# Designing a minibinder for an I78 family protein

How does a small protein grip a surface that mixes exposed backbone, oily side chains and charged groups? Any polar group it buries loses its water and needs a new partner. Our target is a peptidase inhibitor I78 family protein from Sphingomonadaceae, and our binder has 90 residues.

Target sequence: MRLTLPLIALAVAGCVPAEPVESTPPERGTGLTCNDEGLSAYIGREATAELGAEMMKAAGAGALRWVPKGAMVTMDYRTDRLNVHLDEKNRITRLNCG

Starting binder: SNNYIIIAGGIFRLDDDNSVQVMIFRPPDRPDTYFVWAEFADGDIIFEEITERQKDEIMEFLERLDRDPSPPSDAFFIAIARYIYRVLNQ

Backbone model:
């Protein structure tokens, strides 16, 4: 036997318009947009797997690509990707979305 | 490792708390020697010395992942793990 407490709801008789709901469905894929502003504090730091995860989250990115000095990378553009450029000693030299 | 040189790699986010990271690196004093390091969201880590052929296969795989946006799914995560294990066992 279940005892259900009757919920006495106070009905507010008012014309409160419903909040508009965003009707756009979520984008497929990652759906994230990389923002490379405000990342200058990472310049000069030594790259690690842990720092990479931190930078990706800070950029709001869905992917990170390590770009060592002299690396040949694809010419494609991804709005969700953070590129982290490295010198010969794995120090971060530049960060950019694409 | 602290002294290893990163030669390729990426991180592929599945959601706020889940990603996979794959890196290829080499010791600075052994240019013929390559390692793969992969970390998955469940804490599983692959760390193995690999041949130059295995390095080339994993680098090509990383380029494909870069060109093809990741679907947000467990299947994508599993596919990466299965591919890396396949390369390591050939």
């Amino acid at each position: 036997m279940r005892l259900t407490l009757p919920l006495i709801a106070l009905a507010v008789a008012g014309c409160v318009p419903a909040e508009p709901v965003e009707s756009t469905p979520p984008e497929r894929g990652t759906g994230l947009t990389c923002n490379d502003e405000g990342l200058s504090a990472y310049i000069g730091r030594e790259a690690t797997a842990e720092l990479g995860a931190e930078m990706m989250k800070a950029a709001g990115a869905g992917a990170l690509r390590w770009v060592p000095k002299g690396a040949m990378v694809t010419m494609d553009y991804r709005t969700d990707r953070l590129n982290v450029h490295l010198d010969e000693k794995n120090r971060i030299t530049r960060l950019n979305c694409g | 490792s602290n002294n290893y040189i990163i030669i390729a790699g990426g991180i592929f986010r599945l959601d706020d708390d889940n990603s996979v990271q794959v890196m290829i690196f080499r010791p600075p004093d052994r240019p013929d020697t390559y390692f793969v390091w992969a970390e998955f969201a469940d804490g599983d880590i692959i760390f193995e010395e690999i041949t130059e052929r295995q390095k080339d296969e994993i680098m090509e795989f990383l380029e494909r992942l870069d060109r093809d946006p990741s679907p947000p799914s467990d299947a994508f995560f599993i596919a990466i793990a299965r591919y890396i294990y396949r390369v390591l066992n050939q």

All structures and binding outcomes here come from computation, and none is measured. Each mutant is made from, and compared with, the best binder so far, called the parent.

## 1. Ser70Arg

Problem: What does Ser70Arg do in a binder loop?

Solution: Predicted affinity rises, and this mutant becomes the parent. Serine grazes target Gly29, while arginine grazes Thr30. Elsewhere, binder Gln21 gains a hydrogen bond to target Trp66, and binder Arg13 leaves target Leu32. With so little direct contact, the benefit may be indirect.

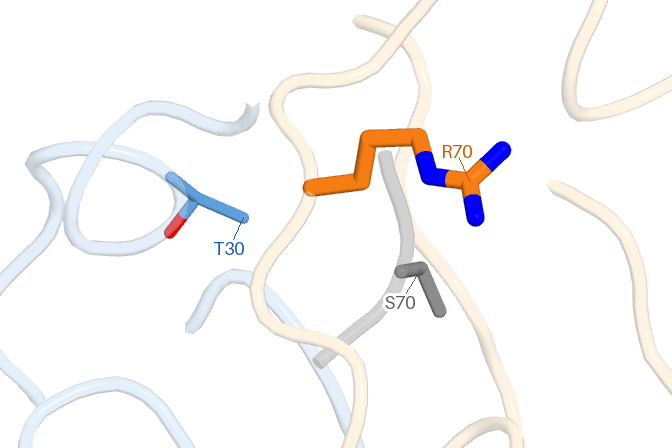
Ser70Arg near target Thr30, with the old side chain gray, the new one orange and target residues blue. The close-ups each come from a single predicted structure, whose polar contacts are dashed; the text counts only contacts that most of the models share.

## 2. Leu14Pro

Problem: How does Leu14Pro fare in the binder's first strand?

Solution: It brings a large predicted loss. Neither residue holds a steady contact, but the pose shifts and neighboring Arg13 stops packing against target Gly62. Proline lacks a backbone NH and probably distorts the strand.

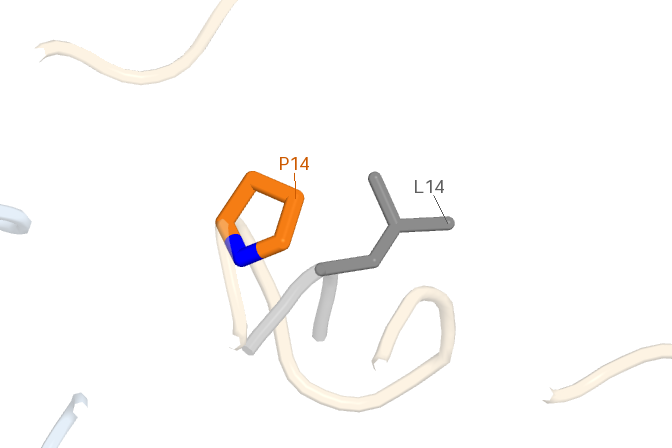
Leu14Pro, with the old binder laid onto the new pose and no target residue near enough to draw.

## 3. Gly9Asp

Problem: What follows from Gly9Asp, earlier in that strand?

Solution: Predicted affinity falls steeply. Glycine makes a backbone hydrogen bond with target Trp66, whereas the mutant cannot be placed reliably. A charged side chain may not fit where the backbones meet.

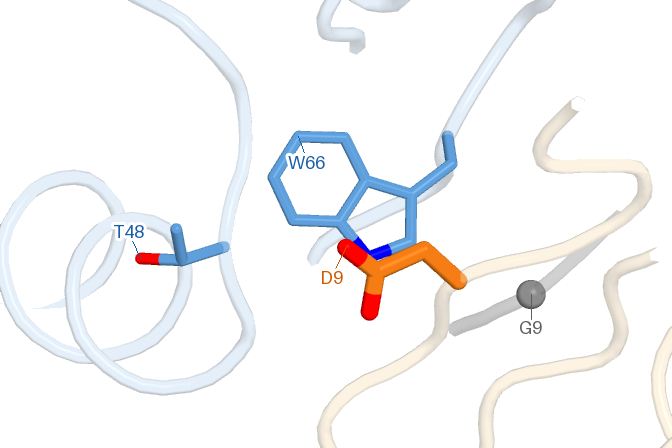
Gly9Asp laid onto the parent's pose, with target Thr48 and Trp66.

## 4. Asp66Ala and Pro71Ala

Problem: What if we combine Asp66Ala, in the first helix, with Pro71Ala, in the following loop?

Solution: The pair comes out far behind in the prediction. Binder Asp66 forms a salt bridge with target Arg81, and Pro71 rests against target Glu27; the alanines only brush the surface. Losing the charge pair is a plausible cause, but the changes are not separated.

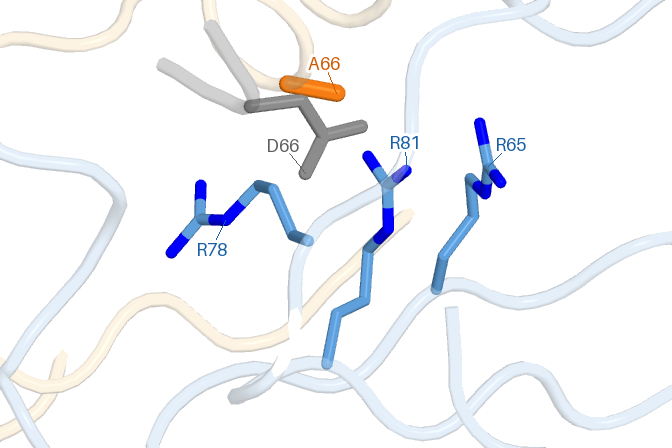
Asp66Ala with target Arg65, Arg78 and Arg81.

## 5. Ile6Asn and Pro69Asn

Problem: How does the binder take Ile6Asn in the first strand plus Pro69Asn in the loop?

Solution: The pair is predicted to be very harmful. In the parent, Ile6 packs against target Trp66, Leu86 and Asn90, while Pro69 lies against target Gly29 and shares a backbone hydrogen bond with it. The mutant has no trustworthy pose. Polar asparagine could be a poor substitute at either place.

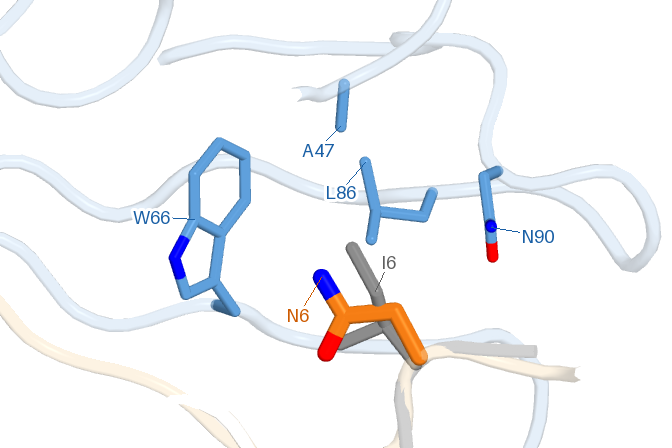
Ile6Asn laid onto the parent's pose, with target Ala47, Trp66, Leu86 and Asn90.

## 6. Tyr34Phe

Problem: What does Tyr34Phe do in the third strand?

Solution: It is predicted to be harmless, and the parent stays. Neither ring steadily touches the target, so the hydroxyl has no apparent interface role.

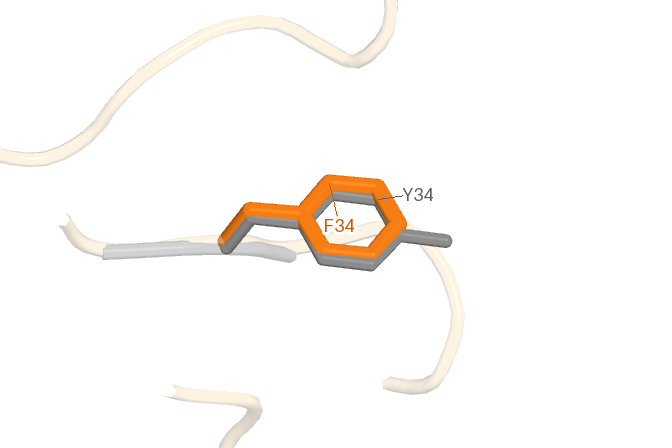
Tyr34Phe, with no target residue near enough to draw.

## 7. Pro69Gly

Problem: What happens in the loop with Pro69Gly alone?

Solution: It is predicted to destabilize the complex greatly. The packing and backbone hydrogen bond with target Gly29 vanish, leaving a faint touch on target Arg78. Binder Gln21 also loses its bond to target Trp66, and small packing gains elsewhere do not compensate. Proline's ring probably holds the loop in a shape that flexible glycine cannot maintain.

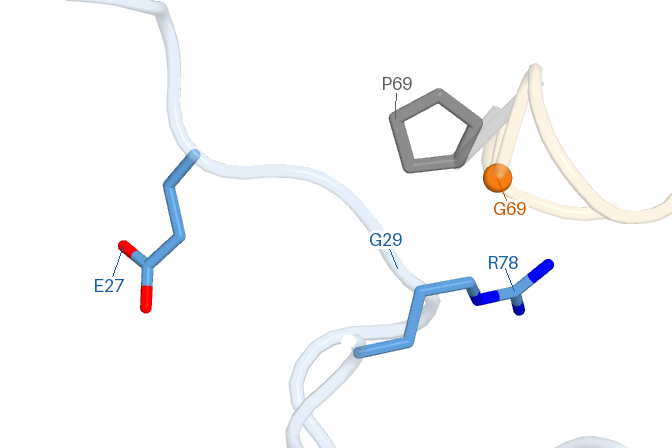
Pro69Gly with target Glu27, Gly29 and Arg78.

## 8. Ile5Asn and Gly10Trp

Problem: What comes of Ile5Asn together with Gly10Trp, both in the first strand?

Solution: The result is a predicted gain, and both changes enter the parent. Position 5 skims target Glu88 and Asn90 either way. Tryptophan, like glycine, lightly touches target Leu64 and Trp66, but also reaches Arg65. Binder Ile6 loses its packing on target Trp66. These contacts explain little, though replacing glycine may steady the strand.

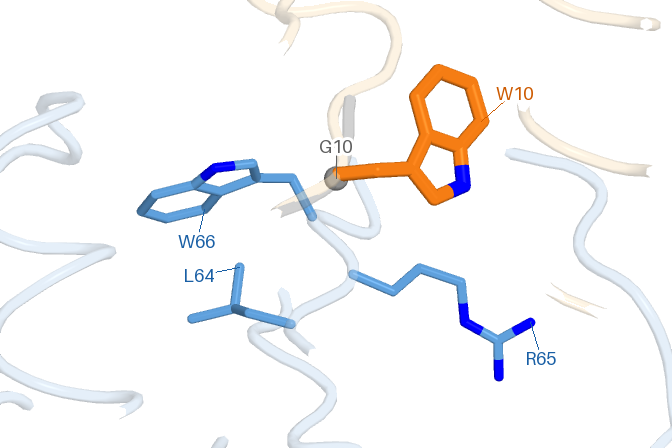
Gly10Trp with target Leu64, Arg65 and Trp66.

## 9. Trp10Lys and Asp66Gln

Problem: How do Trp10Lys in the strand and Asp66Gln in the helix fare together?

Solution: Predicted affinity drops sharply. In the current parent, Asp66 forms salt bridges with target Arg65, Arg78 and Arg81; the mutant finds no dependable pose. Glutamine removes the negative charge, and lysine adds a positive one near target Arg65. Either could be responsible.

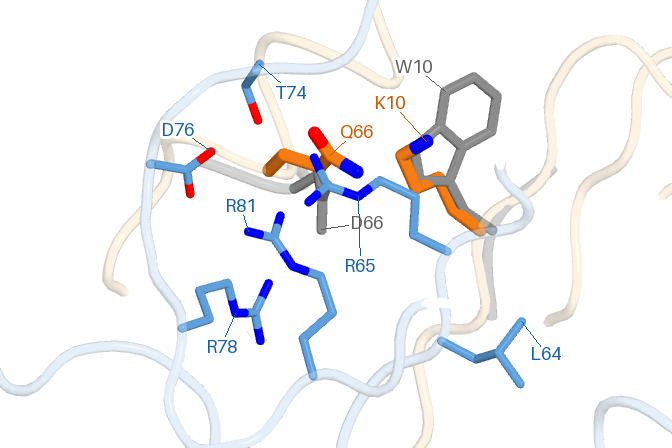
Asp66Gln and Trp10Lys laid onto the parent's pose, with target Leu64, Arg65, Thr74, Asp76, Arg78 and Arg81.

## 10. Leu14Pro

Problem: What does Leu14Pro do in the current parent?

Solution: Again the predicted loss is large. Proline now grazes target Thr30 and Gly62, but binder Arg13 once more loses its packing on Gly62, consistent with a distorted strand.

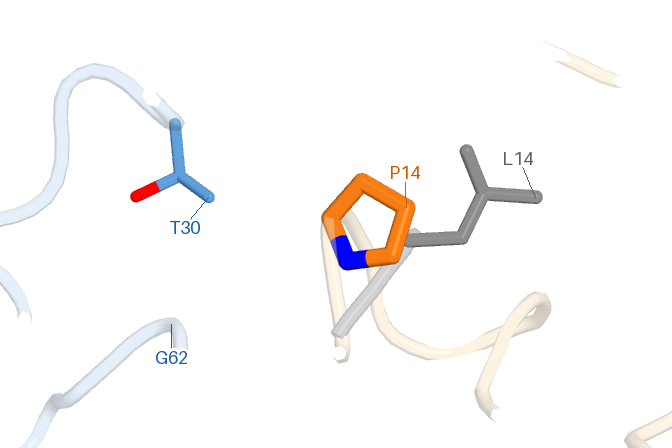
Leu14Pro with target Thr30 and Gly62.

## 11. Ser1Asp and Ile6Leu

Problem: What about Ser1Asp at the binder's tip with Ile6Leu in the first strand?

Solution: Predicted affinity holds level, so neither is kept. Position 1 gives up a faint touch on target Glu46. Leucine retains the packing on target Leu86 and the backbone hydrogen bond to Asn90, while trading packing on Asn90 for Trp66. A similar-sized aliphatic group seems to serve.

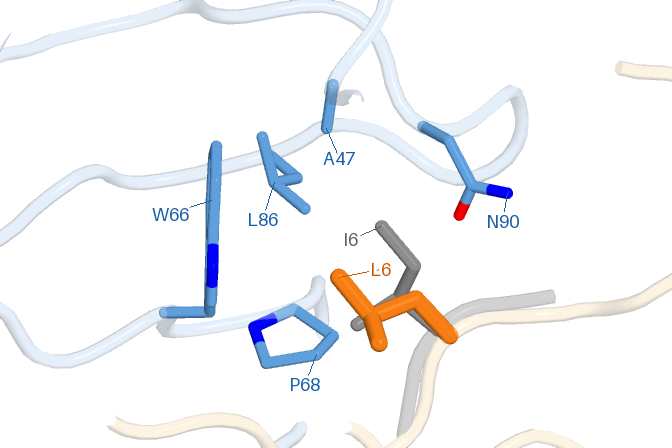
Ile6Leu with target Ala47, Trp66, Pro68, Leu86 and Asn90.

## 12. Glu63Gln and Pro72Asn

Problem: How does Glu63Gln in the first helix combine with Pro72Asn in the loop?

Solution: The mutant ties with the parent in the prediction and is set aside. Position 63 has no steady contact either way. Asparagine loosens the packing on target Thr30, while binder Pro69 gains contact with target Arg78. Pro72 appears replaceable.

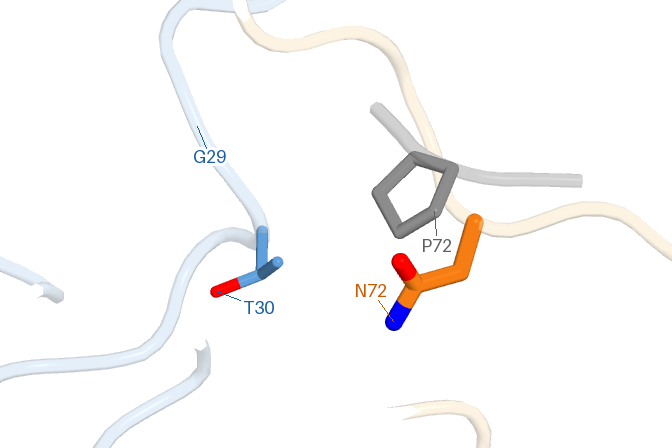
Pro72Asn with target Gly29 and Thr30.

## 13. Glu49Arg

Problem: What does the charge reversal Glu49Arg do in the fourth strand?

Solution: It is predicted to be neutral, leaving the parent in place. Neither side chain steadily meets the target, which probably explains the indifference.

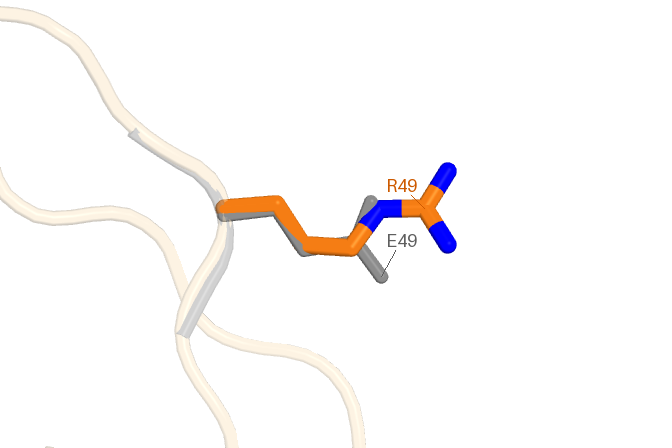
Glu49Arg, with the old binder laid onto the new pose and no target residue near enough to draw.

## 14. Asn5Ile

Problem: What if Asn5Ile restores the original residue in the first strand?

Solution: Predicted affinity barely moves, and Asn5 stays. Both residues only skim target Glu88 and Asn90. Since this mutant retains Trp10, the earlier predicted gain most likely belongs to Gly10Trp.

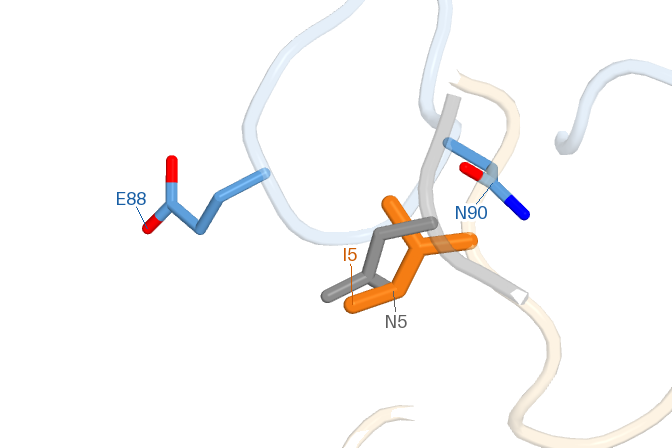
Asn5Ile with target Glu88 and Asn90.

## 15. Arg13His and Arg67Asn

Problem: What follows from Arg13His in the first strand plus Arg67Asn in the first helix?

Solution: The pair comes out behind in the prediction. Histidine keeps the packing on target Met56 and Gly62 and the backbone bond to Gly62, but loses Leu32 and the hydrogen bond to Ala61's backbone. Asn67 still packs on target Thr74 and adds hydrogen bonds to it and to target Arg28. Extra bonds evidently guarantee nothing, and we cannot assign the loss to either change.

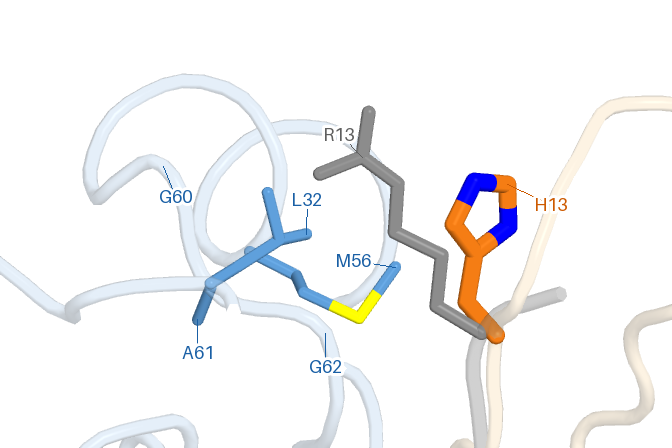
Arg13His with target Leu32, Met56, Gly60, Ala61 and Gly62.

## 16. Arg13Phe

Problem: How does Arg13Phe fare at the same strand position?

Solution: There is no clear predicted gain or loss, so arginine remains. Phenylalanine also gives up target Leu32 and Ala61 while holding Met56 and Gly62, so those lost contacts alone hardly explain the previous mutant. New packing on target Lys57, and a salt bridge from binder Asp16 to that lysine, may compensate.

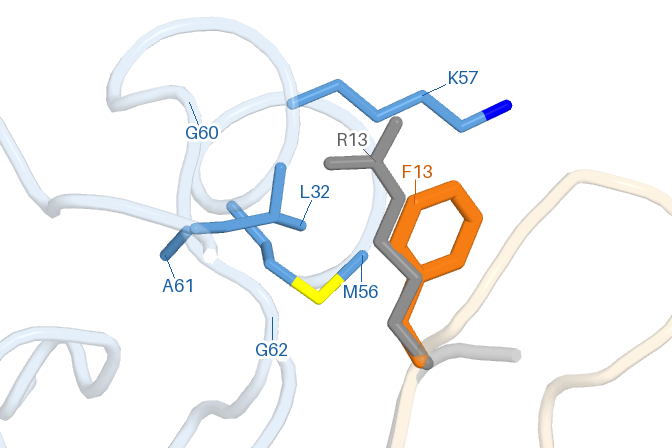
Arg13Phe with target Leu32, Met56, Lys57, Gly60, Ala61 and Gly62.

## 17. Ile6Phe and Pro69Leu

Problem: What do Ile6Phe in the strand and Pro69Leu in the loop do together?

Solution: They are predicted to destabilize the complex severely. Phenylalanine adds packing on target Trp66 and Pro68 but loses the backbone hydrogen bond to Asn90. Leucine trades packing on target Arg28 for a backbone bond with Gly29. Binder Arg13 and Met23 also lose contacts. The bulky ring may displace the strand, or the loop may miss its proline.

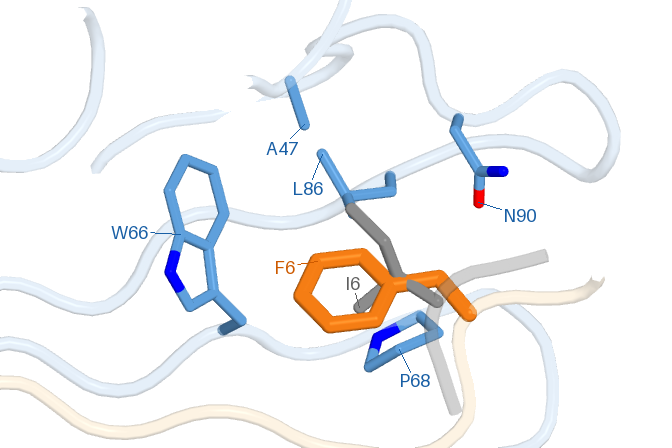
Ile6Phe with target Ala47, Trp66, Pro68, Leu86 and Asn90.

## 18. Asp66Trp

Problem: What does Asp66Trp do in the first helix?

Solution: Predicted affinity falls a long way. The tryptophan packs on target Ala63, Leu64, Arg65 and Arg81, but aspartate's salt bridges disappear and the pose shifts. Binder Glu63 pairs with target Arg65, while binder Arg13 loosens its hold on target Ala61 and Gly62. As the alanine and glutamine mutants also suggest, this arginine cluster seems to need a negative charge here.

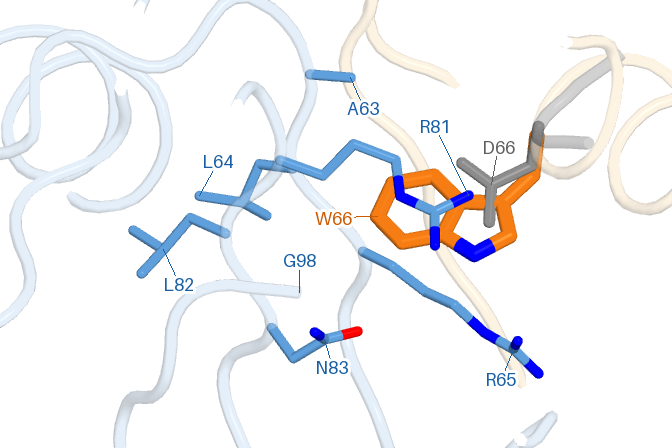
Asp66Trp with target Ala63, Leu64, Arg65, Arg81, Leu82, Asn83 and Gly98.

## What this target wants

The best design is mutant 8, carrying Ile5Asn, Gly10Trp and Ser70Arg. It comes out far ahead of the start in the prediction, with a confidently modelled interface.

Final binder: SNNYNIIAGWIFRLDDDNSVQVMIFRPPDRPDTYFVWAEFADGDIIFEEITERQKDEIMEFLERLDRDPRPPSDAFFIAIARYIYRVLNQ

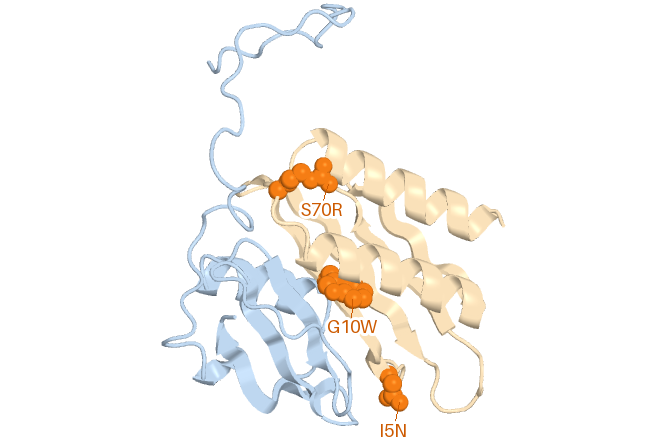
The final complex, with the target pale blue, the binder pale orange and side chains that differ from the start as orange spheres.

The predictions favor a first strand whose Gly9, Ile11 and Arg13 pair backbone to backbone with target Trp66, Leu64 and Gly62. They favor glycine at binder position 9, tryptophan at 10, isoleucine or leucine at 6 against target Leu86, and arginine or phenylalanine at 13 against target Met56. Binder Ile11, Gln21, Met23 and Trp37 cover nearby target surface, including Ala49, Met56 and Trp66, but remain untested.

Beyond the sheet, the predictions favor binder Asp66 facing the target's arginines, with Pro69 and Arg70 in the following loop. Binder positions 5, 34 and 49 tolerate the changes tried. The changes to avoid, by these predictions, are proline at 14, aspartate at 9, and losing the charge at 66 or the proline at 69. Asparagine and phenylalanine at 6 are also suspect, though each appears only alongside a change at 69.